# Substitutions in a minibinder against calpastatin

The target was calpastatin from Alphaproteobacteria.

Target sequence: MMTLERFVLAQNKIWPLPLQEIASGKKRQHWAWFVLPQVKGLGRSEFAKSFAIDDLDHARAYLAHPVLGPRLIETCAALLALQNTSAERVLGGIDALKLQSCATLFAEAGGQQIFSDVLAKFYGGIRCETTRDYLAGRRALPTDDEYFTRPPQPDLPTGVA

Starting binder: SPFLRRLVRILFARLMRMMEQGDEVSMRDFLRLARVINRLRRQISGNPWDQDSGDDDDDDDDDA

Predicted complex (target, then binder):
């Protein structure tokens, strides 16, 4: 079965802390890897694989989930409500990459407009192409022992968004 | 380092068990372990999608 229960269990340990931190303008705790899901292939570790989204059907199931879907929308809404900031200032550079890839994944899955709105506000409308490549099967999945570093791909706006 | 990779795997298995234990494990303890795991992952991998940003120092919040 798809790994949706694992997301619920992890999120239930800390919800609604992510919304509180976003509203404060700064992520402080380490929750992005299970609150901002990534397509498989981006992360290379066992725990990245444990929280990976396999494909568009898995992403659609995530959005349709009565807990996970609404929480993802709430997270994006909290980010969109911020003013005079950037994804990097709120999330840090690493997690700003995750937000772009997450919003790309769920926009590609045909999700709500909010994912495109996140991309527009924080990334100039630019999607994560590596995410799209994995979804399309244009990029081979890494082996378990590969430690691949991809340079950050988003054209992040400088300064206040 | 093979030792650091093995340690991270052990700690992640512990984190997964903490998720399954529900109310027996506090949010504070869960987040502290997540913080330790992320710190160690930075030493092993340059891949940003394997990492998670956040405060690596102790918060001054306590249970008192």
């Amino acid at each position: 079965m798809m790994t949706l229960e694992r997301f619920v269990l992890a999120q239930n340990k800390i919800w609604p802390l992510p919304l509180q931190e976003i509203a404060s303008g700064k992520k402080r705790q380490h929750w992005a890897w299970f609150v901002l899901p990534q397509v498989k292939g981006l992360g290379r570790s066992e725990f990245a694989k444990s929280f990976a989204i396999d494909d568009l059907d898995h992403a659609r199931a995530y959005l349709a989930h009565p807990v996970l879907g609404p929480r993802l929308i709430e997270t994006c809404a909290a980010l969109l409500a911020l003013q005079n900031t950037s994804a990097e200032r709120v999330l840090g550079g690493i997690d700003a990459l995750k937000l772009q890839s997450c919003a790309t994944l769920f926009a590609e899955a045909g999700g709500q407009q909010i994912f495109s709105d996140v991309l527009a506000k924080f990334y100039g409308g630019i999607r994560c192409e590596t995410t799209r490549d994995y979804l399309a099967g244009r990029r081979a999945l890494p082996t378990d022992d590969e430690y691949f570093t991809r340079p950050p791909q988003p054209d992040l706006p400088t300064g206040v968004a | 380092s093979p030792f650091l990779r093995r340690l991270v795997r052990i700690l992640f298995a512990r984190l997964m068990r903490m998720m399954e234990q529900g109310d027996e494990v506090s949010m504070r303890d869960f987040l502290r372990l997540a913080r330790v795991i992320n710190r160690l992952r930075r030493q092993i991998s340059g891949n940003p999608w394997d990492q998670d940003s956040g405060d690596d120092d102790d918060d001054d919040d306590d249970d008192a």

Every effect reported here rests on how a predicted interface scored, so structures and outcomes alike were computed, not measured.

## Mutant 1: M19L, W49F, D52S

Together, M19L, W49F and D52S were predicted to be beneficial, and this mutant became the current lead. In the binder's C-terminal loop, D52 had formed a salt bridge with target K27 but sat near the like-charged target D95. Serine gave up the bridge while staying against target H30 and W33, possibly relieving repulsion. Binder F49 lost tryptophan's hydrogen bonds to target Q38 and S101, but kept its packing and added target K98. In helix 1, L19 held target L9 and A10 while releasing W33 and F51. No single substitution could be credited.

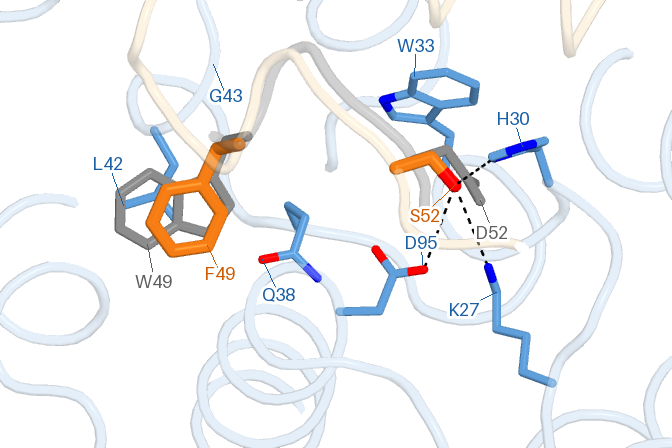
D52S and W49F near target K27, H30, Q38 and D95, with old side chains gray, new ones orange and target residues blue. In every panel, a dashed line is a polar contact in that particular model; the description keeps to bonds found in a majority of the models.

## Mutant 2: A34T, P48I

A34T with P48I was predicted to be neutral and was not kept. Threonine in binder helix 2 reached target F47, which alanine had only grazed. In the loop, I48 covered target I94 and L97 just as proline had, while neighboring F49 lost target Q38.

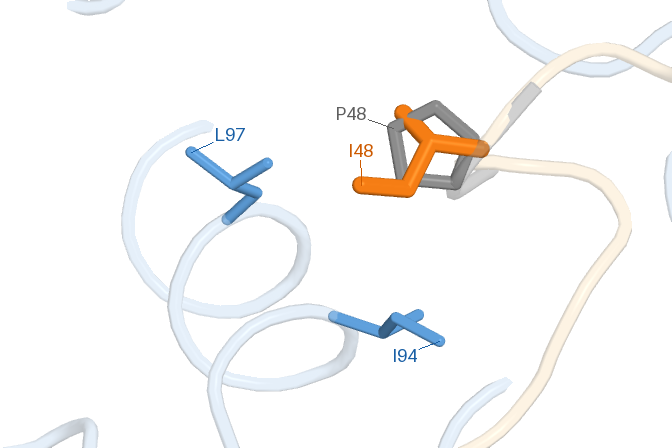
P48I beside target I94 and L97.

## Mutant 3: L19A, F49W, S52D

L19A and the reversions F49W and S52D scored level with the current lead, which stayed. Binder A19 lost target A10, whereas W49 additionally reached target S101 and L156. D52 regained its bridge to target K27, along with its proximity to target D95. Gains and losses may have cancelled, though the contacts did not explain why undoing much of mutant 1 cost nothing.

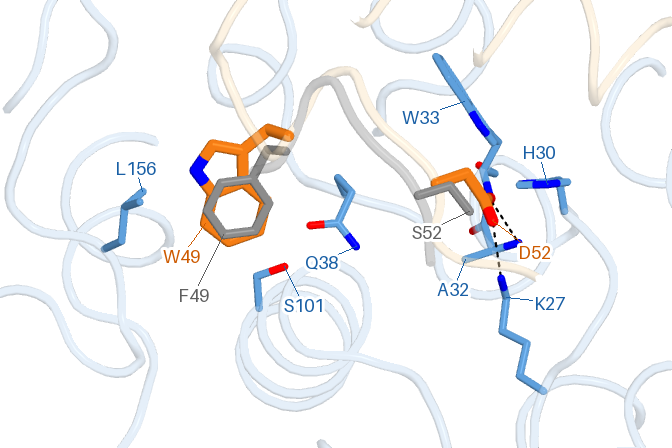
S52D and F49W with target K27, H30, W33, S101 and L156.

## Mutant 4: S45E, F49H

Predicted affinity decreased sharply with S45E and F49H, and both were dropped. Binder S45 had made no lasting contact, while F49 had nestled among target Q38, L42, L97 and K98. The more polar histidine may have suited that partly hydrophobic site poorly, but the mutant could not be placed reliably, leaving the cause uncertain.

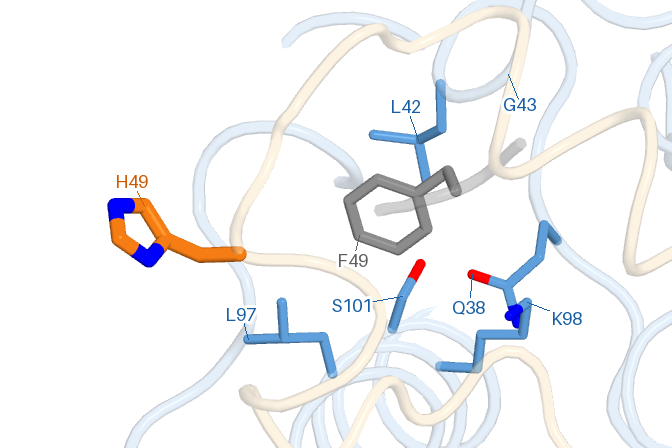
F49H laid onto the earlier design's pose, among target Q38, L42, L97 and K98.

## Mutant 5: A34V, D55E

A34V plus D55E was expected to help, and both were carried forward. Valine extended from helix 2 to target F34 and F47, a plausible hydrophobic fit between aromatic rings. In the loop, E55 preserved aspartate's salt bridge and backbone hydrogen bond with target R28. Binder L19, M27 and F49 also gained contacts, and neither substitution was tested alone.

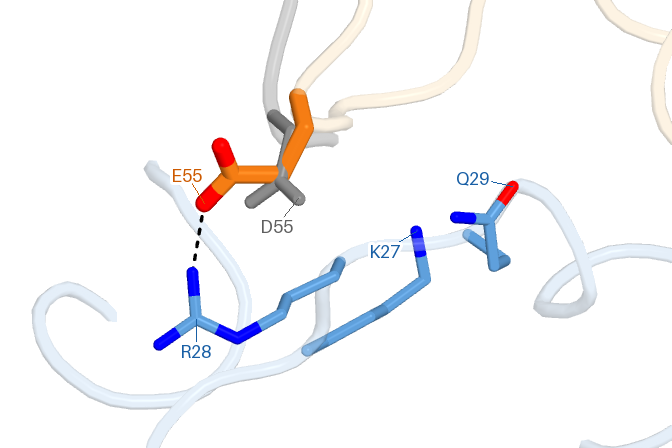
D55E alongside target K27, R28 and Q29.

## Mutant 6: L19M, S53D

L19M and S53D left predicted affinity about unchanged, so the current lead stood. Binder M19 traded target K13 for F51, which binder M16 then lost. In the loop, D53 hydrogen-bonded to the backbone of target G93, I94 and D95, but the nearby charge of D95 may have offset those bonds.

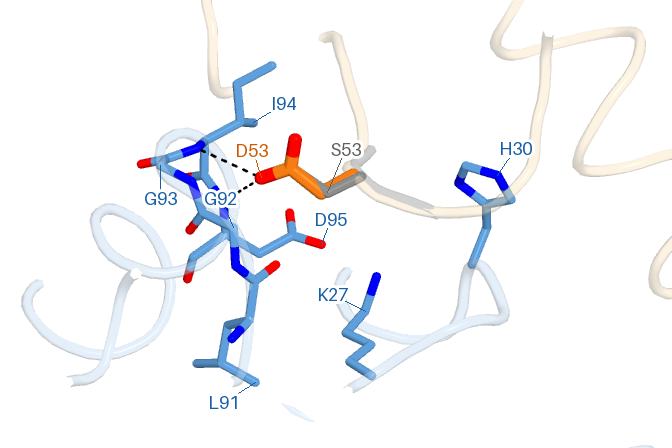
S53D next to target G92, G93, I94 and D95.

## Mutant 7: P48Y, S52Q

The pair P48Y and S52Q was predicted to be deleterious and was discarded. Binder P48 had rested on target I94 and L97, and S52 had hydrogen-bonded to target H30 and D95. Neither replacement held a consistent contact, suggesting that one or both were too large for this closely fitted loop.

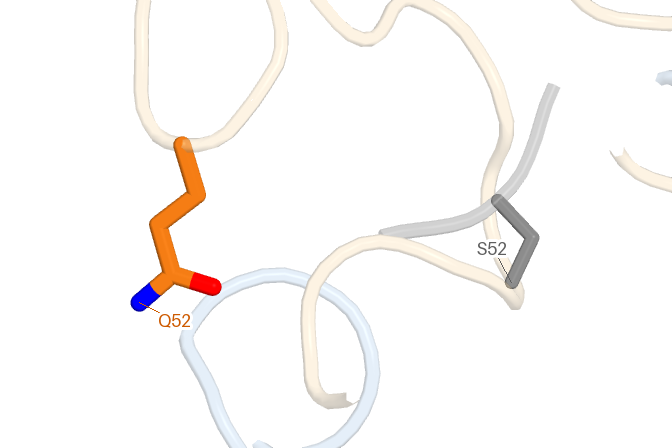
S52Q with the old binder laid onto the new pose and no target residue near enough to draw.

## Mutant 8: V8H, V25Y, V34M

V8H, V25Y and V34M scored far below the current lead and were not adopted. Binder M34 kept target F47 but exchanged target F34 for H30 and W33, perhaps being too long for valine's niche. Binder H8, in helix 1, made no stable contact, and Y25, between the helices, retained the backbone bond to target K13. Binder M16, L19 and M27 each lost some packing.

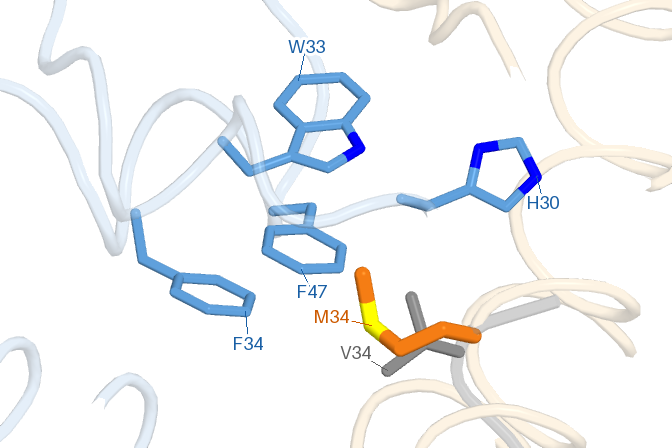
V34M among target H30, W33, F34 and F47.

## Mutant 9: I37V, S53D, D56E

The modelled interaction was essentially unaltered by I37V, S53D and D56E, and none was retained. In helix 2, the smaller V37 still met target F47. Binder D53 again bonded to the target backbone around I94, but E56 lost aspartate's hydrogen bond to target H30, and binder S52 lost its bond to target D95.

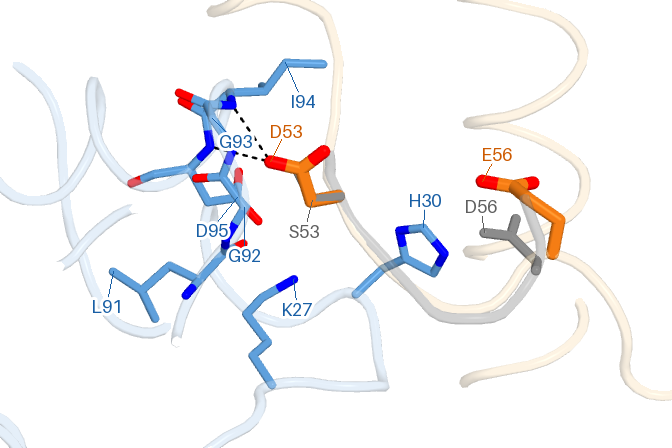
S53D and D56E near target H30, G93, I94 and D95.

## Mutant 10: V25D, F30M, S53I

V25D, F30M and S53I were expected to hurt greatly and were rejected. Binder V25 had made a backbone bond to target K13, F30 in helix 2 had covered target A10, K13, I14 and F34, and S53 had lain against target D95. Losing the ring or crowding the loop could have mattered, but no dependable structure emerged to tell.

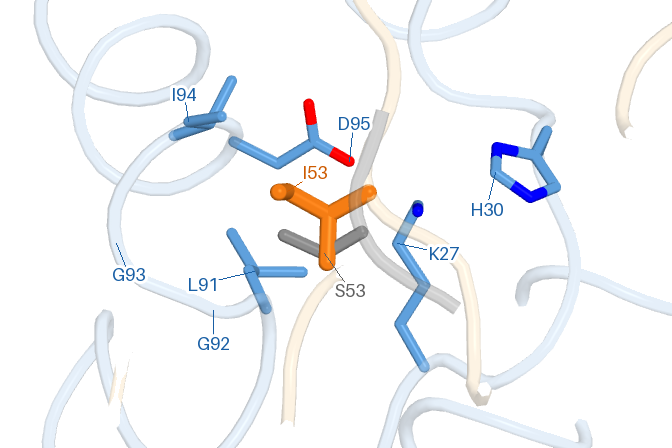
S53I with target K27, H30, I94 and D95.

## Mutant 11: S53D, E55F

Combining S53D with E55F was predicted to be neutral, leaving the current lead in place. Binder D53 repeated its earlier contacts. F55 lost the salt bridge to target R28 but kept the packing and backbone bond. Since the other S53D mutants were also neutral, that bridge appeared dispensable.

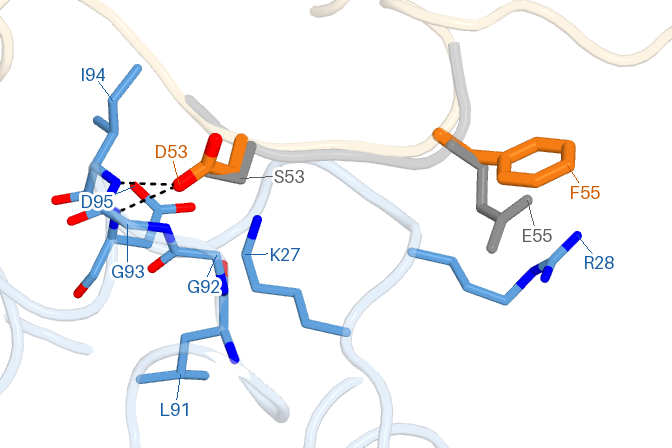
S53D and E55F beside target K27, R28 and D95.

## Mutant 12: G46P, Q51V, S52P

With G46P, Q51V and S52P, the modelled interaction got weaker, and the mutant was set aside. Binder P52 lost serine's hydrogen bonds to target H30 and D95, and V51 lacked glutamine's contact with target I94. Position 46 remained unengaged. The binder shifted on the target, possibly because the prolines restricted the loop's shape.

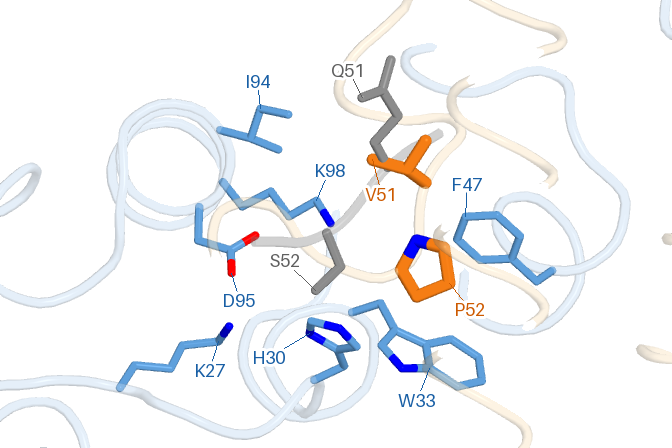
S52P and Q51V near target H30, W33, F47, D95 and K98.

## Mutant 13: M27Q, R41Q, Q51T

Predicted affinity increased with M27Q, R41Q and Q51T, making this the current lead. In helix 2, Q27 lost target L17 but stayed on I14 and hydrogen-bonded to the backbone of target K13 and I14, a role suited to its amide. Binder Q41 touched target S45 as arginine had, while T51 lost target I94 and kept the backbone bond to target K98. The new bonds may have contributed, but their effect was not isolated.

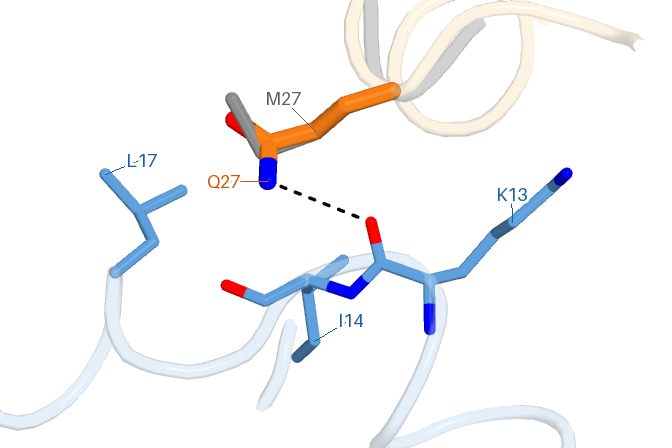
M27Q against target K13, I14 and L17.

## Mutant 14: Q27R, G46Y

Q27R and G46Y scored about the same as the current lead and were not carried forward. Binder R27 stayed on target I14 and bonded to the backbone of target W15 instead, apparently a comparable arrangement. Loop residue Y46 reached target P154 without evident net benefit.

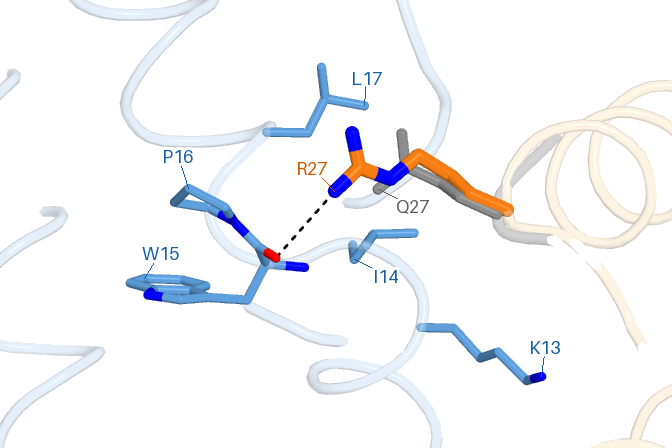
Q27R near target K13, I14 and W15.

## Mutant 15: I37W, S45R, F49S

I37W, S45R and F49S were predicted to be deleterious, so the current lead remained. Binder S49 kept none of phenylalanine's contacts, again suggesting a need for a large hydrophobic ring. W37 added target W33 and S45, and binder R45 reached target R44, but the binder moved and its V34 left target F34 and F47.

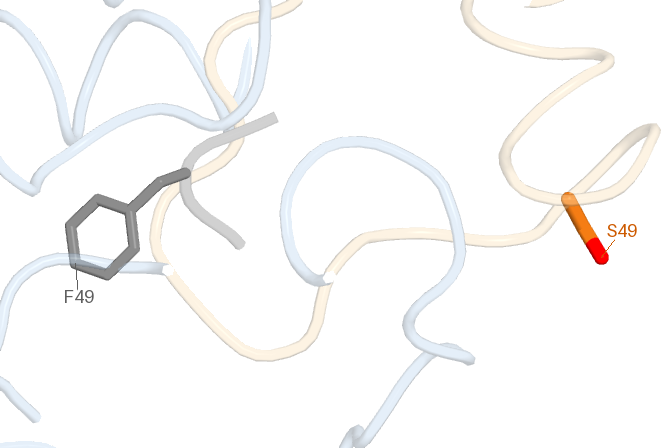
F49S with the old binder laid onto the new pose, where no target residue is close enough to show.

## Mutant 16: N47L, S53M

Predicted affinity decreased with N47L and S53M, and neither was kept. Binder L47 could not make asparagine's hydrogen bond to the backbone of target L42. M53 left target K27, H30 and D95 for G43, S45 and K98, and binder P48 came away as the pose changed. The loop probably depended on a small polar residue at one or both positions.

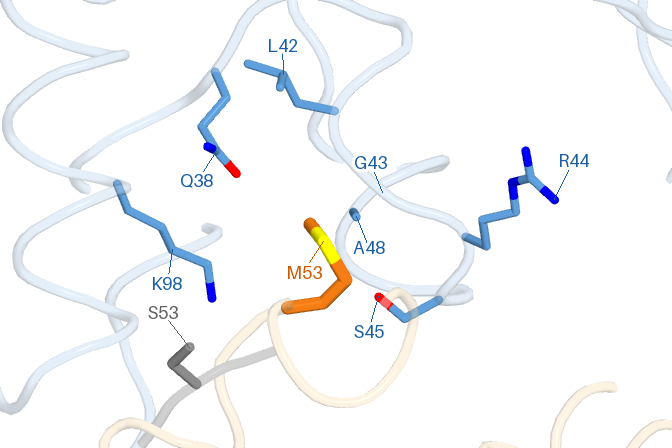
S53M near target G43, S45 and K98, with the old binder laid onto the new pose.

## What the predictions favored

The best design was mutant 13, which scored far above the start and had a confidently predicted interface. It carried M19L, M27Q, A34V, R41Q, W49F, Q51T, D52S and D55E.

Final binder: SPFLRRLVRILFARLMRMLEQGDEVSQRDFLRLVRVINRLQRQISGNPFDTSSGEDDDDDDDDA

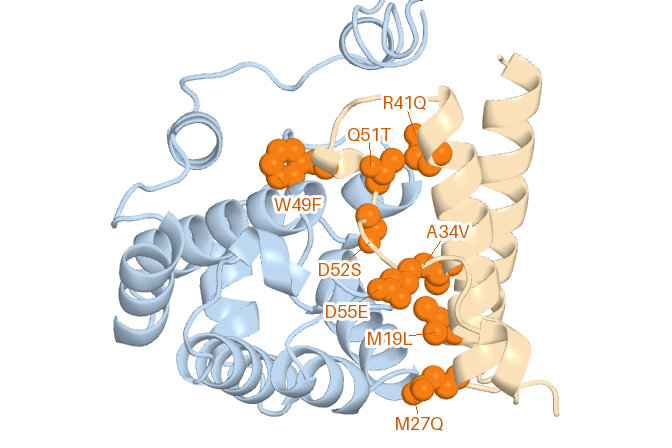
The final complex, with the target pale blue, the binder pale orange and side chains that differ from the start as orange spheres.

Because substitutions always came in groups, preferences at single positions were inferred. On the binder's helices, the predictions favored hydrophobic side chains: F12, L15, V34 and I37 around target F47, M16 and L19 on the target's N-terminal helix, and F30 and L31 on target I14. Binder position 27 suited a donor able to reach the target backbone, either glutamine or arginine.

In the binder's loop, they favored phenylalanine or tryptophan at 49, proline or isoleucine at 48, and small hydrogen-bonding residues at 47, 50, 52 and 53. Serine and aspartate were both tolerated at 52 and 53, and position 55 did not appear to need a charge. The changes to avoid, each seen only in mutants with lower predicted affinity, included histidine or serine at 49, glutamine or proline at 52, hydrophobic residues at 47 or 53, much larger side chains at 34, 37 or 48, and replacement of V25 or F30.